Interviewer: The target is a polymer-forming cytoskeletal protein from Sphingomonas, with this sequence: MGVSEQYRATLVMDHDGELGGRVMGDVVVRRGCRVRISAMVAGDLRVEQGAEAEVSGLIAGRIWQDGGRVLVAGPA

The starting nanobody, numbered sequentially along its chain, is: QVQLVESGGGLVQAGDSLRLSCAASGRTSSSYIMGWFRQALGKEREFVAVINWSSGSTYYTDSVKGRFTISRDNAKNTVYLQMNSLKPEDTAVYYCARGRSLSGGYAVGENYMDYWGQGTQVTVSS

This is the structural model for those sequences.
Amino acid sequence: MGVSEQYRATLVMDHDGELGGRVMGDVVVRRGCRVRISAMVAGDLRVEQGAEAEVSGLIAGRIWQDGGRVLVAGPA
Amino acid sequence: QVQLVESGGGLVQAGDSLRLSCAASGRTSSSYIMGWFRQALGKEREFVAVINWSSGSTYYTDSVKGRFTISRDNAKNTVYLQMNSLKPEDTAVYYCARGRSLSGGYAVGENYMDYWGQGTQVTVSS
């Protein structure tokens, strides 16, 4: 599943799942959600309390752990 | 073809409450978001609040968290914005908007909204 890459937006993930493609903005992983992120994210990633994000894509901005957990499986 | 009609705007004093309504008419779908943007004089239109119609999930811009509550009435095909503890900086034209939900979430951005209301003025005096 992906989001249009043409326009800036905040993408709100409010269900468990996977995020691919390109996001021209920020990504918010809502409270309690578990997501896998293979997307290229131009902005920040924010992971709320009780949420978990497994990141295999690229986050160009900052990663904000607002009480959530971030697991990075990046290219390094 | 969806039409959105806002109502409930007006002139209030700081600290007051106000409730906006947005009634949608036309074709219905279970897979959309509805919400509110606002535009103050001389500024760009900004996101305020959104509700995912199918899940009931809500999201707010930081400046209104704890003061504004978005809700829906499925039977009336209507969204509401309850605005409490209003401040002069909340003065703006408030626009109802409707966009598409996506698998796993939704996008919040002016260019991802398919339908717009004509706006209702909210003025908060000190």

Designer: The structures and binding effects here may be plausible, but all are computed rather than measured.

Interviewer: What does S57T, in the nanobody's CDR2, do?

Designer: S57T is predicted to weaken binding. S57 hydrogen-bonds to target D14 and rests against it. Threonine keeps a hydroxyl but adds a methyl branch, which may crowd that contact. The mutant has no reliable bound structure to confirm this, and the parent sequence keeps serine.

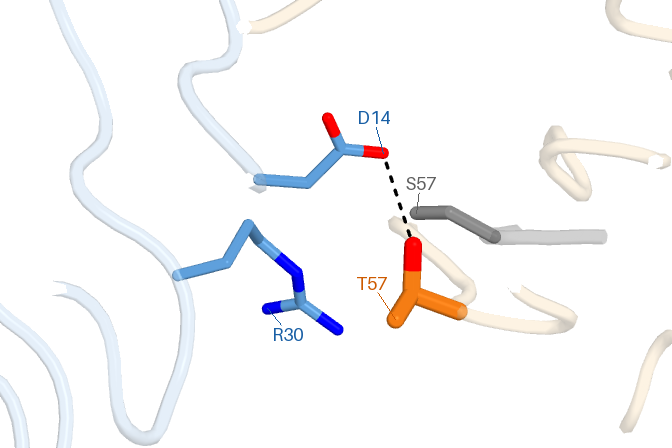
S57T near target D14 and R30, with the old side chain in gray, the new one in orange and target residues in blue. Dashes in these pictures mark polar contacts in a single prediction; a bond that most other predictions lack is treated as absent in the text.

Interviewer: How about N52R, in the same loop?

Designer: With N52R, the modelled interaction gets stronger. Asparagine's hydrogen bond to target D14 becomes a salt bridge, pairing arginine's positive charge with the carboxylate. Binder S57 stops packing against D14, but the charge pairing appears to outweigh that loss. This mutant becomes the parent sequence.

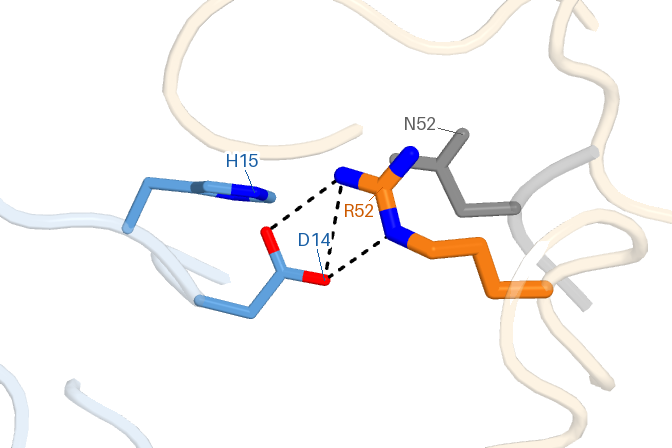
N52R beside target D14 and H15.

Interviewer: What happens with Y59E, further along CDR2?

Designer: Y59E scores far below the parent sequence. The tyrosine lies against target V12, V28 and R30, whereas the mutant cannot be placed with confidence. Glutamate might seem a good partner for R30, but it probably cannot replace a ring covering two hydrophobic valines.

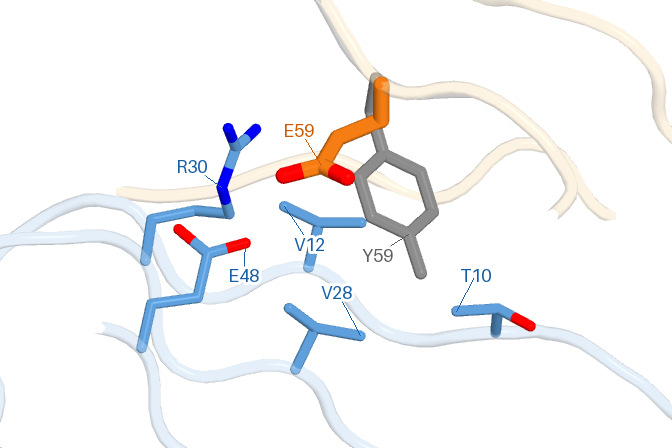
Y59E laid onto the parent's pose, with target T10, V12, V28, R30 and E48.

Interviewer: And an aromatic residue at position 52, R52Y?

Designer: Predicted binding is much weaker with R52Y, and no dependable pose emerges. Tyrosine can donate a hydrogen bond, but it is neutral and cannot reproduce the salt bridge to target D14. Its rigid ring may also fit poorly where a flexible arginine fits.

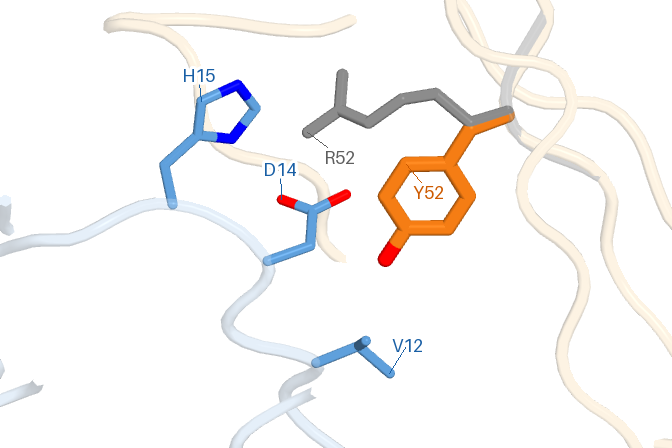
R52Y superimposed on the parent's pose, with target V12, D14 and H15.

Interviewer: What about an aliphatic one, R52L?

Designer: R52L is computed to be highly unfavorable, and its binding geometry is uncertain. Leucine offers target D14 neither arginine's charge nor the original asparagine's hydrogen bond, so the carboxylate is likely left short of a partner. R52 stays.

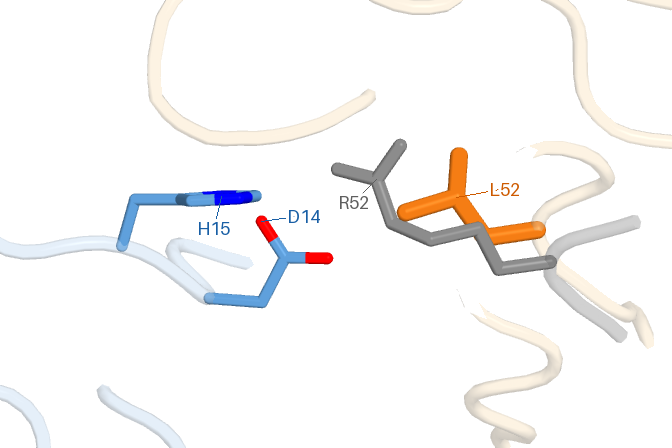
R52L with target D14 and H15.

Interviewer: Moving to CDR3, how does N111D fare?

Designer: N111D scores above the parent sequence and is carried forward alongside R52. Asparagine leans on target Y7, while aspartate makes no persistent target contact. Elsewhere, binder L102 now meets target Y7, binder V108 packs against target T10, and binder Y112 trades a hydrogen bond to the target's S4 backbone for one to the R8 backbone. The loop may be settling differently, since the aspartate's own contacts do not explain the gain.

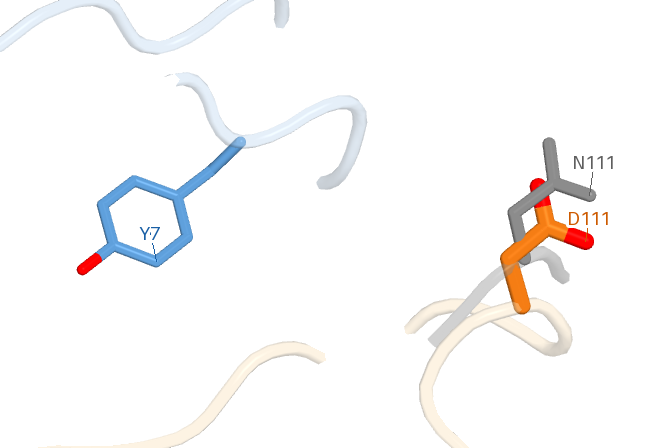
N111D next to target Y7.

Interviewer: What does Y106V do in that loop?

Designer: Y106V is predicted to weaken binding sharply. Y106 forms a backbone-to-backbone hydrogen bond with V12, on a target strand, and packs against V12 and D14. Valine has the same backbone groups, yet the mutant finds no convincing pose, suggesting that the larger side chain helps hold this pairing in place.

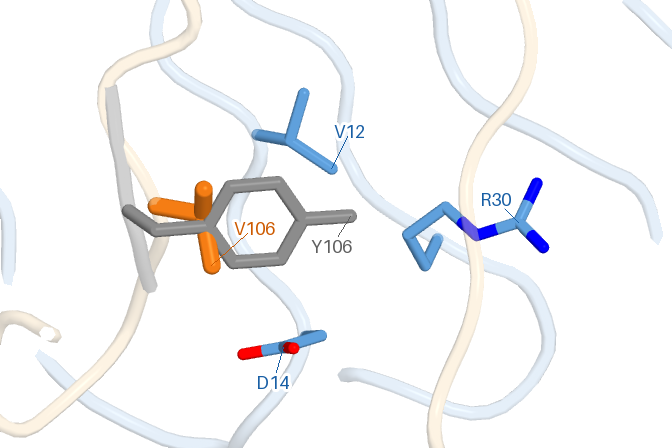
Y106V with target V12, D14 and R30.

Interviewer: And G109S, a few residues along?

Designer: The modelled interaction gets weaker with G109S. Glycine only grazes target A9, and serine packs against it, so the added contact does not account for the result. Perhaps the loop needs a backbone shape that glycine adopts more easily. G109 is retained.

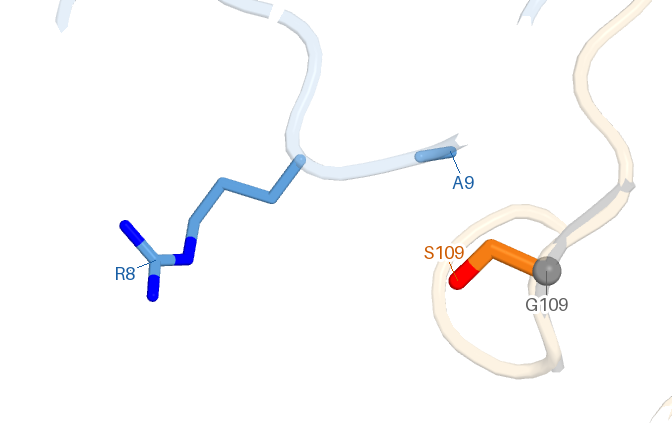
G109S beside target R8 and A9.

Interviewer: How does R52Y behave now that the parent sequence carries D111?

Designer: R52Y again scores far lower, with no trustworthy pose. In this parent, R52 both forms the salt bridge with target D14 and rests against target H15. The change in CDR3 does not appear to make those contacts dispensable.

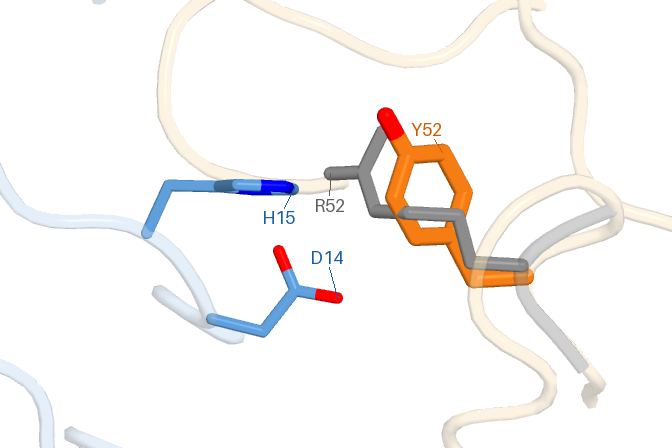
R52Y with target D14 and H15.

Interviewer: What about Y106H, which puts a different ring in CDR3?

Designer: Y106H is computed to be strongly unfavorable. Tyrosine's backbone bond to target V12 and its packing against V12 and D14 give way to an uncertain arrangement. Histidine is smaller and more polar, so together with the valine result, this suggests that neither a ring nor hydrophobicity alone is enough here.

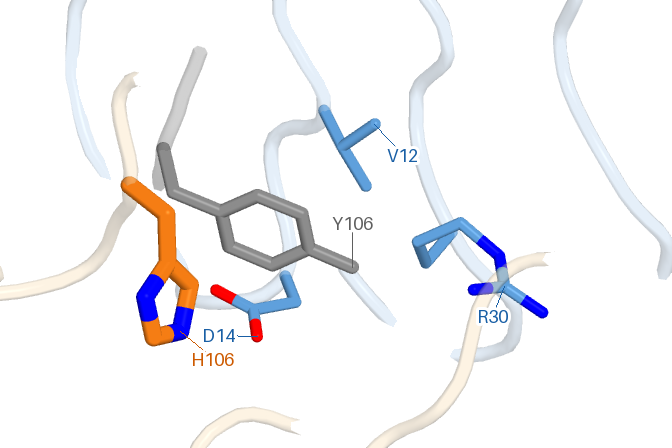
Y106H laid onto the parent's pose, with target V12, D14 and R30.

Interviewer: What is the effect of G104Y, also in CDR3?

Designer: G104Y is predicted to strengthen binding. Glycine makes backbone hydrogen bonds with the backbone of target D14 and H15. Tyrosine keeps them and adds packing against target V3, M13 and L19, and covering that hydrophobic patch is the likely benefit. Meanwhile, binder D111 replaces L102 against target Y7, and a hydrogen bond from binder Y112 shifts from the target's R8 backbone to that of Y7. Y104 joins R52 and D111 in the parent sequence.

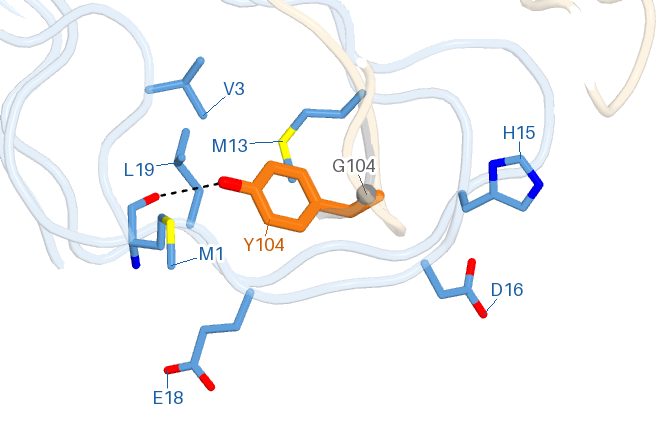
G104Y among target M1, V3, M13, H15, D16, E18 and L19.

Interviewer: Back in CDR2, what does T58D do?

Designer: T58D leaves predicted binding about the same. Threonine and aspartate both hydrogen-bond to target R30 through their backbone, which probably explains why the side chain swap matters little. The parent sequence keeps T58.

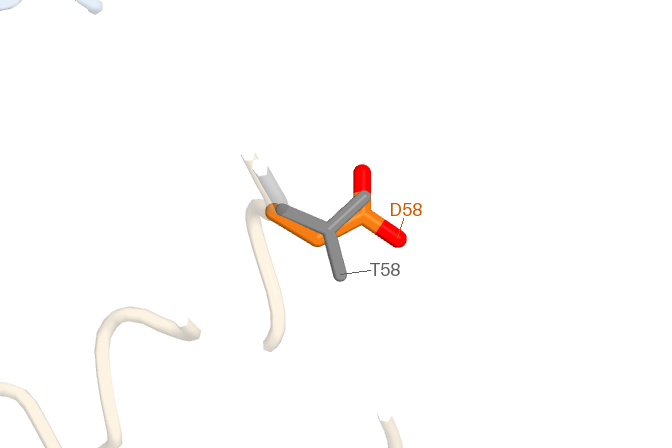
T58D, with no target residue close enough to be drawn.

Interviewer: How does Y104R compare with the parent sequence?

Designer: Y104R scores below it. Arginine preserves the backbone bonds to target D14 and H15, still touches M13, and adds a hydrogen bond to the E18 backbone, but it loses V3 and L19. The accompanying shifts at binder L102, D111 and Y112 also reverse. The new polar contact seems not to repay the lost hydrophobic coverage, so Y104 stays.

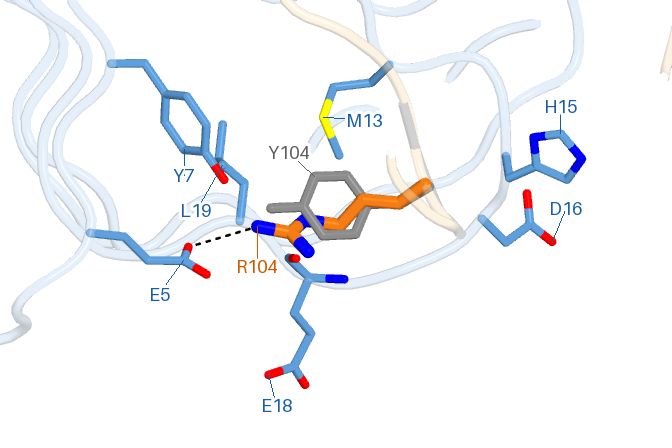
Y104R with target E5, Y7, M13, H15, D16, E18 and L19.

Interviewer: And a positive charge in CDR2, with Y59R?

Designer: The modelled interaction gets far weaker with Y59R, and the complex is poorly defined. Both charges have now fared badly in place of the tyrosine that covers target V12, V28 and R30. That points to a need for its broad, largely nonpolar face.

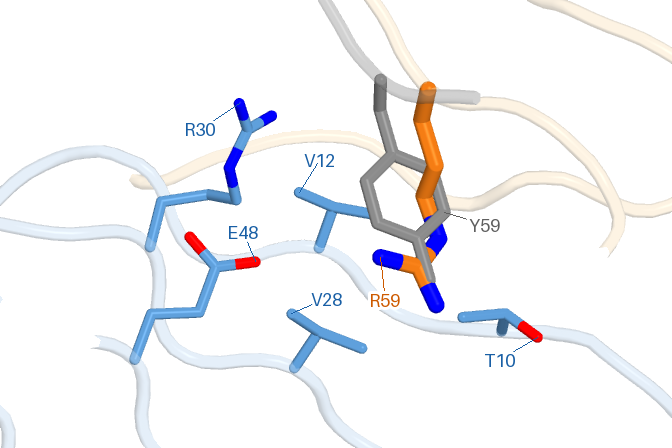
Y59R with target T10, V12, V28, R30 and E48.

Interviewer: What happens in CDR3 with A107G?

Designer: Predicted binding is much weaker for A107G. Alanine only brushes target V3, A9, T10 and L11, and glycine brushes just T10 and L11. Further away, binder Y59 loses its packing against target R30, while binder D111 loses its contact with target Y7 and Y112 its hydrogen bond to the Y7 backbone. Position 107 lies between Y106 and V108, which both pair with the target strand, so a more flexible glycine may loosen that whole stretch.

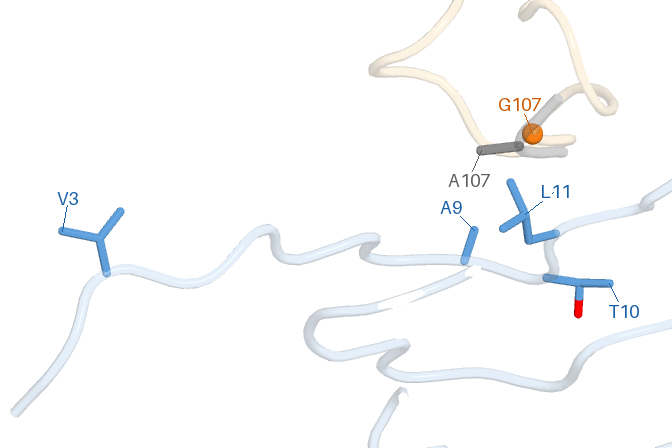
A107G beside target V3, A9, T10 and L11.

Interviewer: What does R52I give in CDR2?

Designer: R52I is predicted to weaken binding greatly. Isoleucine hardly reaches target D14, and both the salt bridge and the H15 packing vanish. Binder Y59, D111 and Y112 lose the same contacts as with A107G. New ones do appear: a salt bridge from binder D62 to target R46, a hydrogen bond from binder Y104 to target Y7, and binder Y106 against target D14. They apparently cannot make up for the losses.

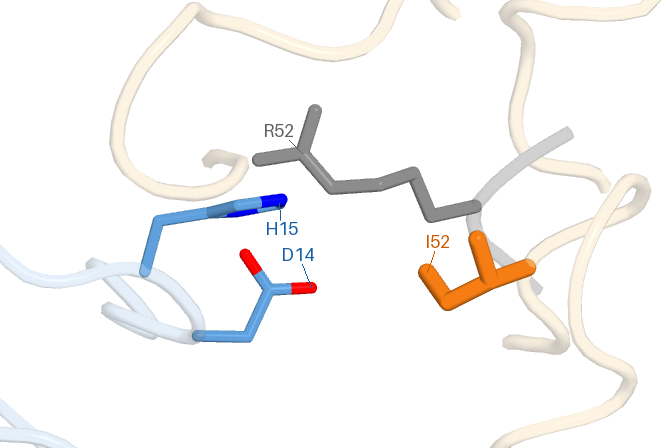
R52I near target D14 and H15.

Interviewer: How about T58E, with a longer acidic side chain than aspartate?

Designer: T58E scores about level with the parent sequence and is not adopted. The backbone hydrogen bond to target R30 persists, and even with glutamate's extra reach, no salt bridge appears.

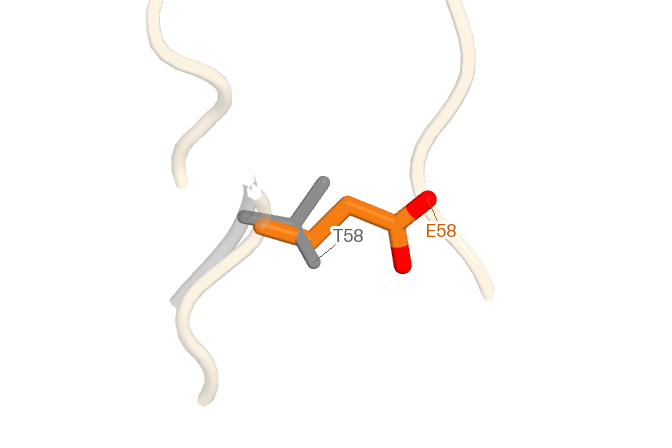
T58E, with no target residue near enough to show.

Interviewer: And Y112F, in CDR3?

Designer: Y112F is computed to be unfavorable. Tyrosine nestles against target S4, Y7 and A9 and hydrogen-bonds to the backbone of Q6 and Y7. Phenylalanine keeps only the A9 contact. Since the two differ by just a hydroxyl, that group probably tethers the ring to this target loop. Y112 stays.

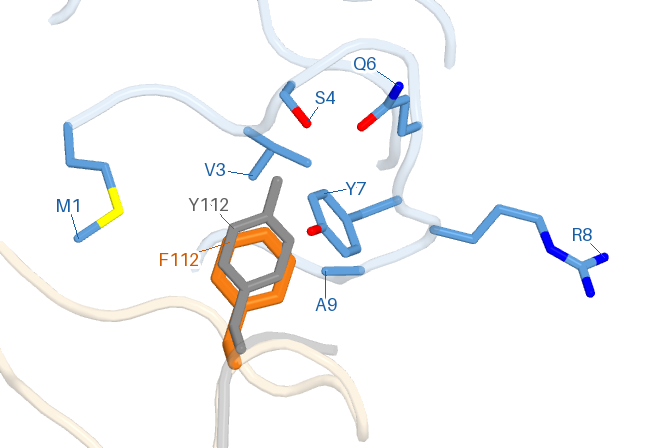
Y112F with target M1, V3, S4, Q6, Y7, R8 and A9.

Interviewer: Which design comes out best overall?

Designer: N52R+G104Y+N111D, which scores far above the starting nanobody and has a confidently predicted interface. Its sequence is: QVQLVESGGGLVQAGDSLRLSCAASGRTSSSYIMGWFRQALGKEREFVAVIRWSSGSTYYTDSVKGRFTISRDNAKNTVYLQMNSLKPEDTAVYYCARGRSLSYGYAVGEDYMDYWGQGTQVTVSS

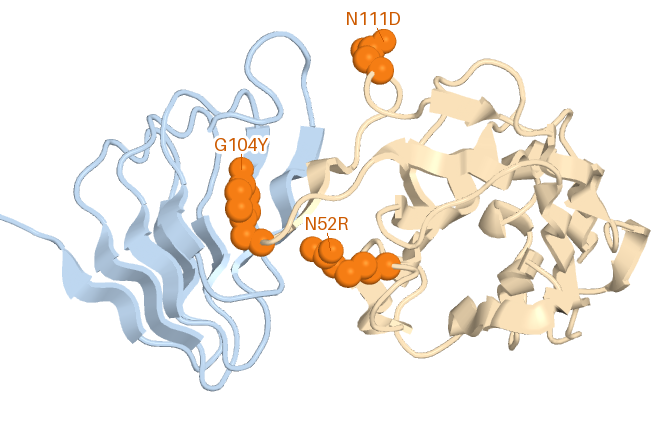
The whole final complex, with the target in pale blue, the binder in pale orange and the side chains of N52R+G104Y+N111D as orange spheres.

Interviewer: So what does this target want from a binder?

Designer: The predictions favor a CDR3 whose backbone pairs with the target's, through binder positions 104, 106 and 108 against target D14 and H15, V12, and T10 respectively. Around that pairing they favor tyrosines: at 104 to cover target V3, M13 and L19, at 106 against target V12, and at 112, where the hydroxyl reaches the backbone of target Q6 and Y7. Alanine at 107, glycine at 109 and aspartate at 111 are also preferred, possibly for their effects on loop shape.

In CDR2, they favor arginine at 52 to pair with target D14, serine at 57 to hydrogen-bond to the same residue, and tyrosine at 59 over target V12, V28 and R30. Position 58 acts through its backbone and accepts either acidic residue without gain.

The largest predicted losses come from placing hydrophobic or aromatic residues at 52, a charge at 59, smaller side chains at 106 or glycine at 107. Threonine at 57, arginine in place of Y104, serine at 109 and phenylalanine at 112 are disfavored too.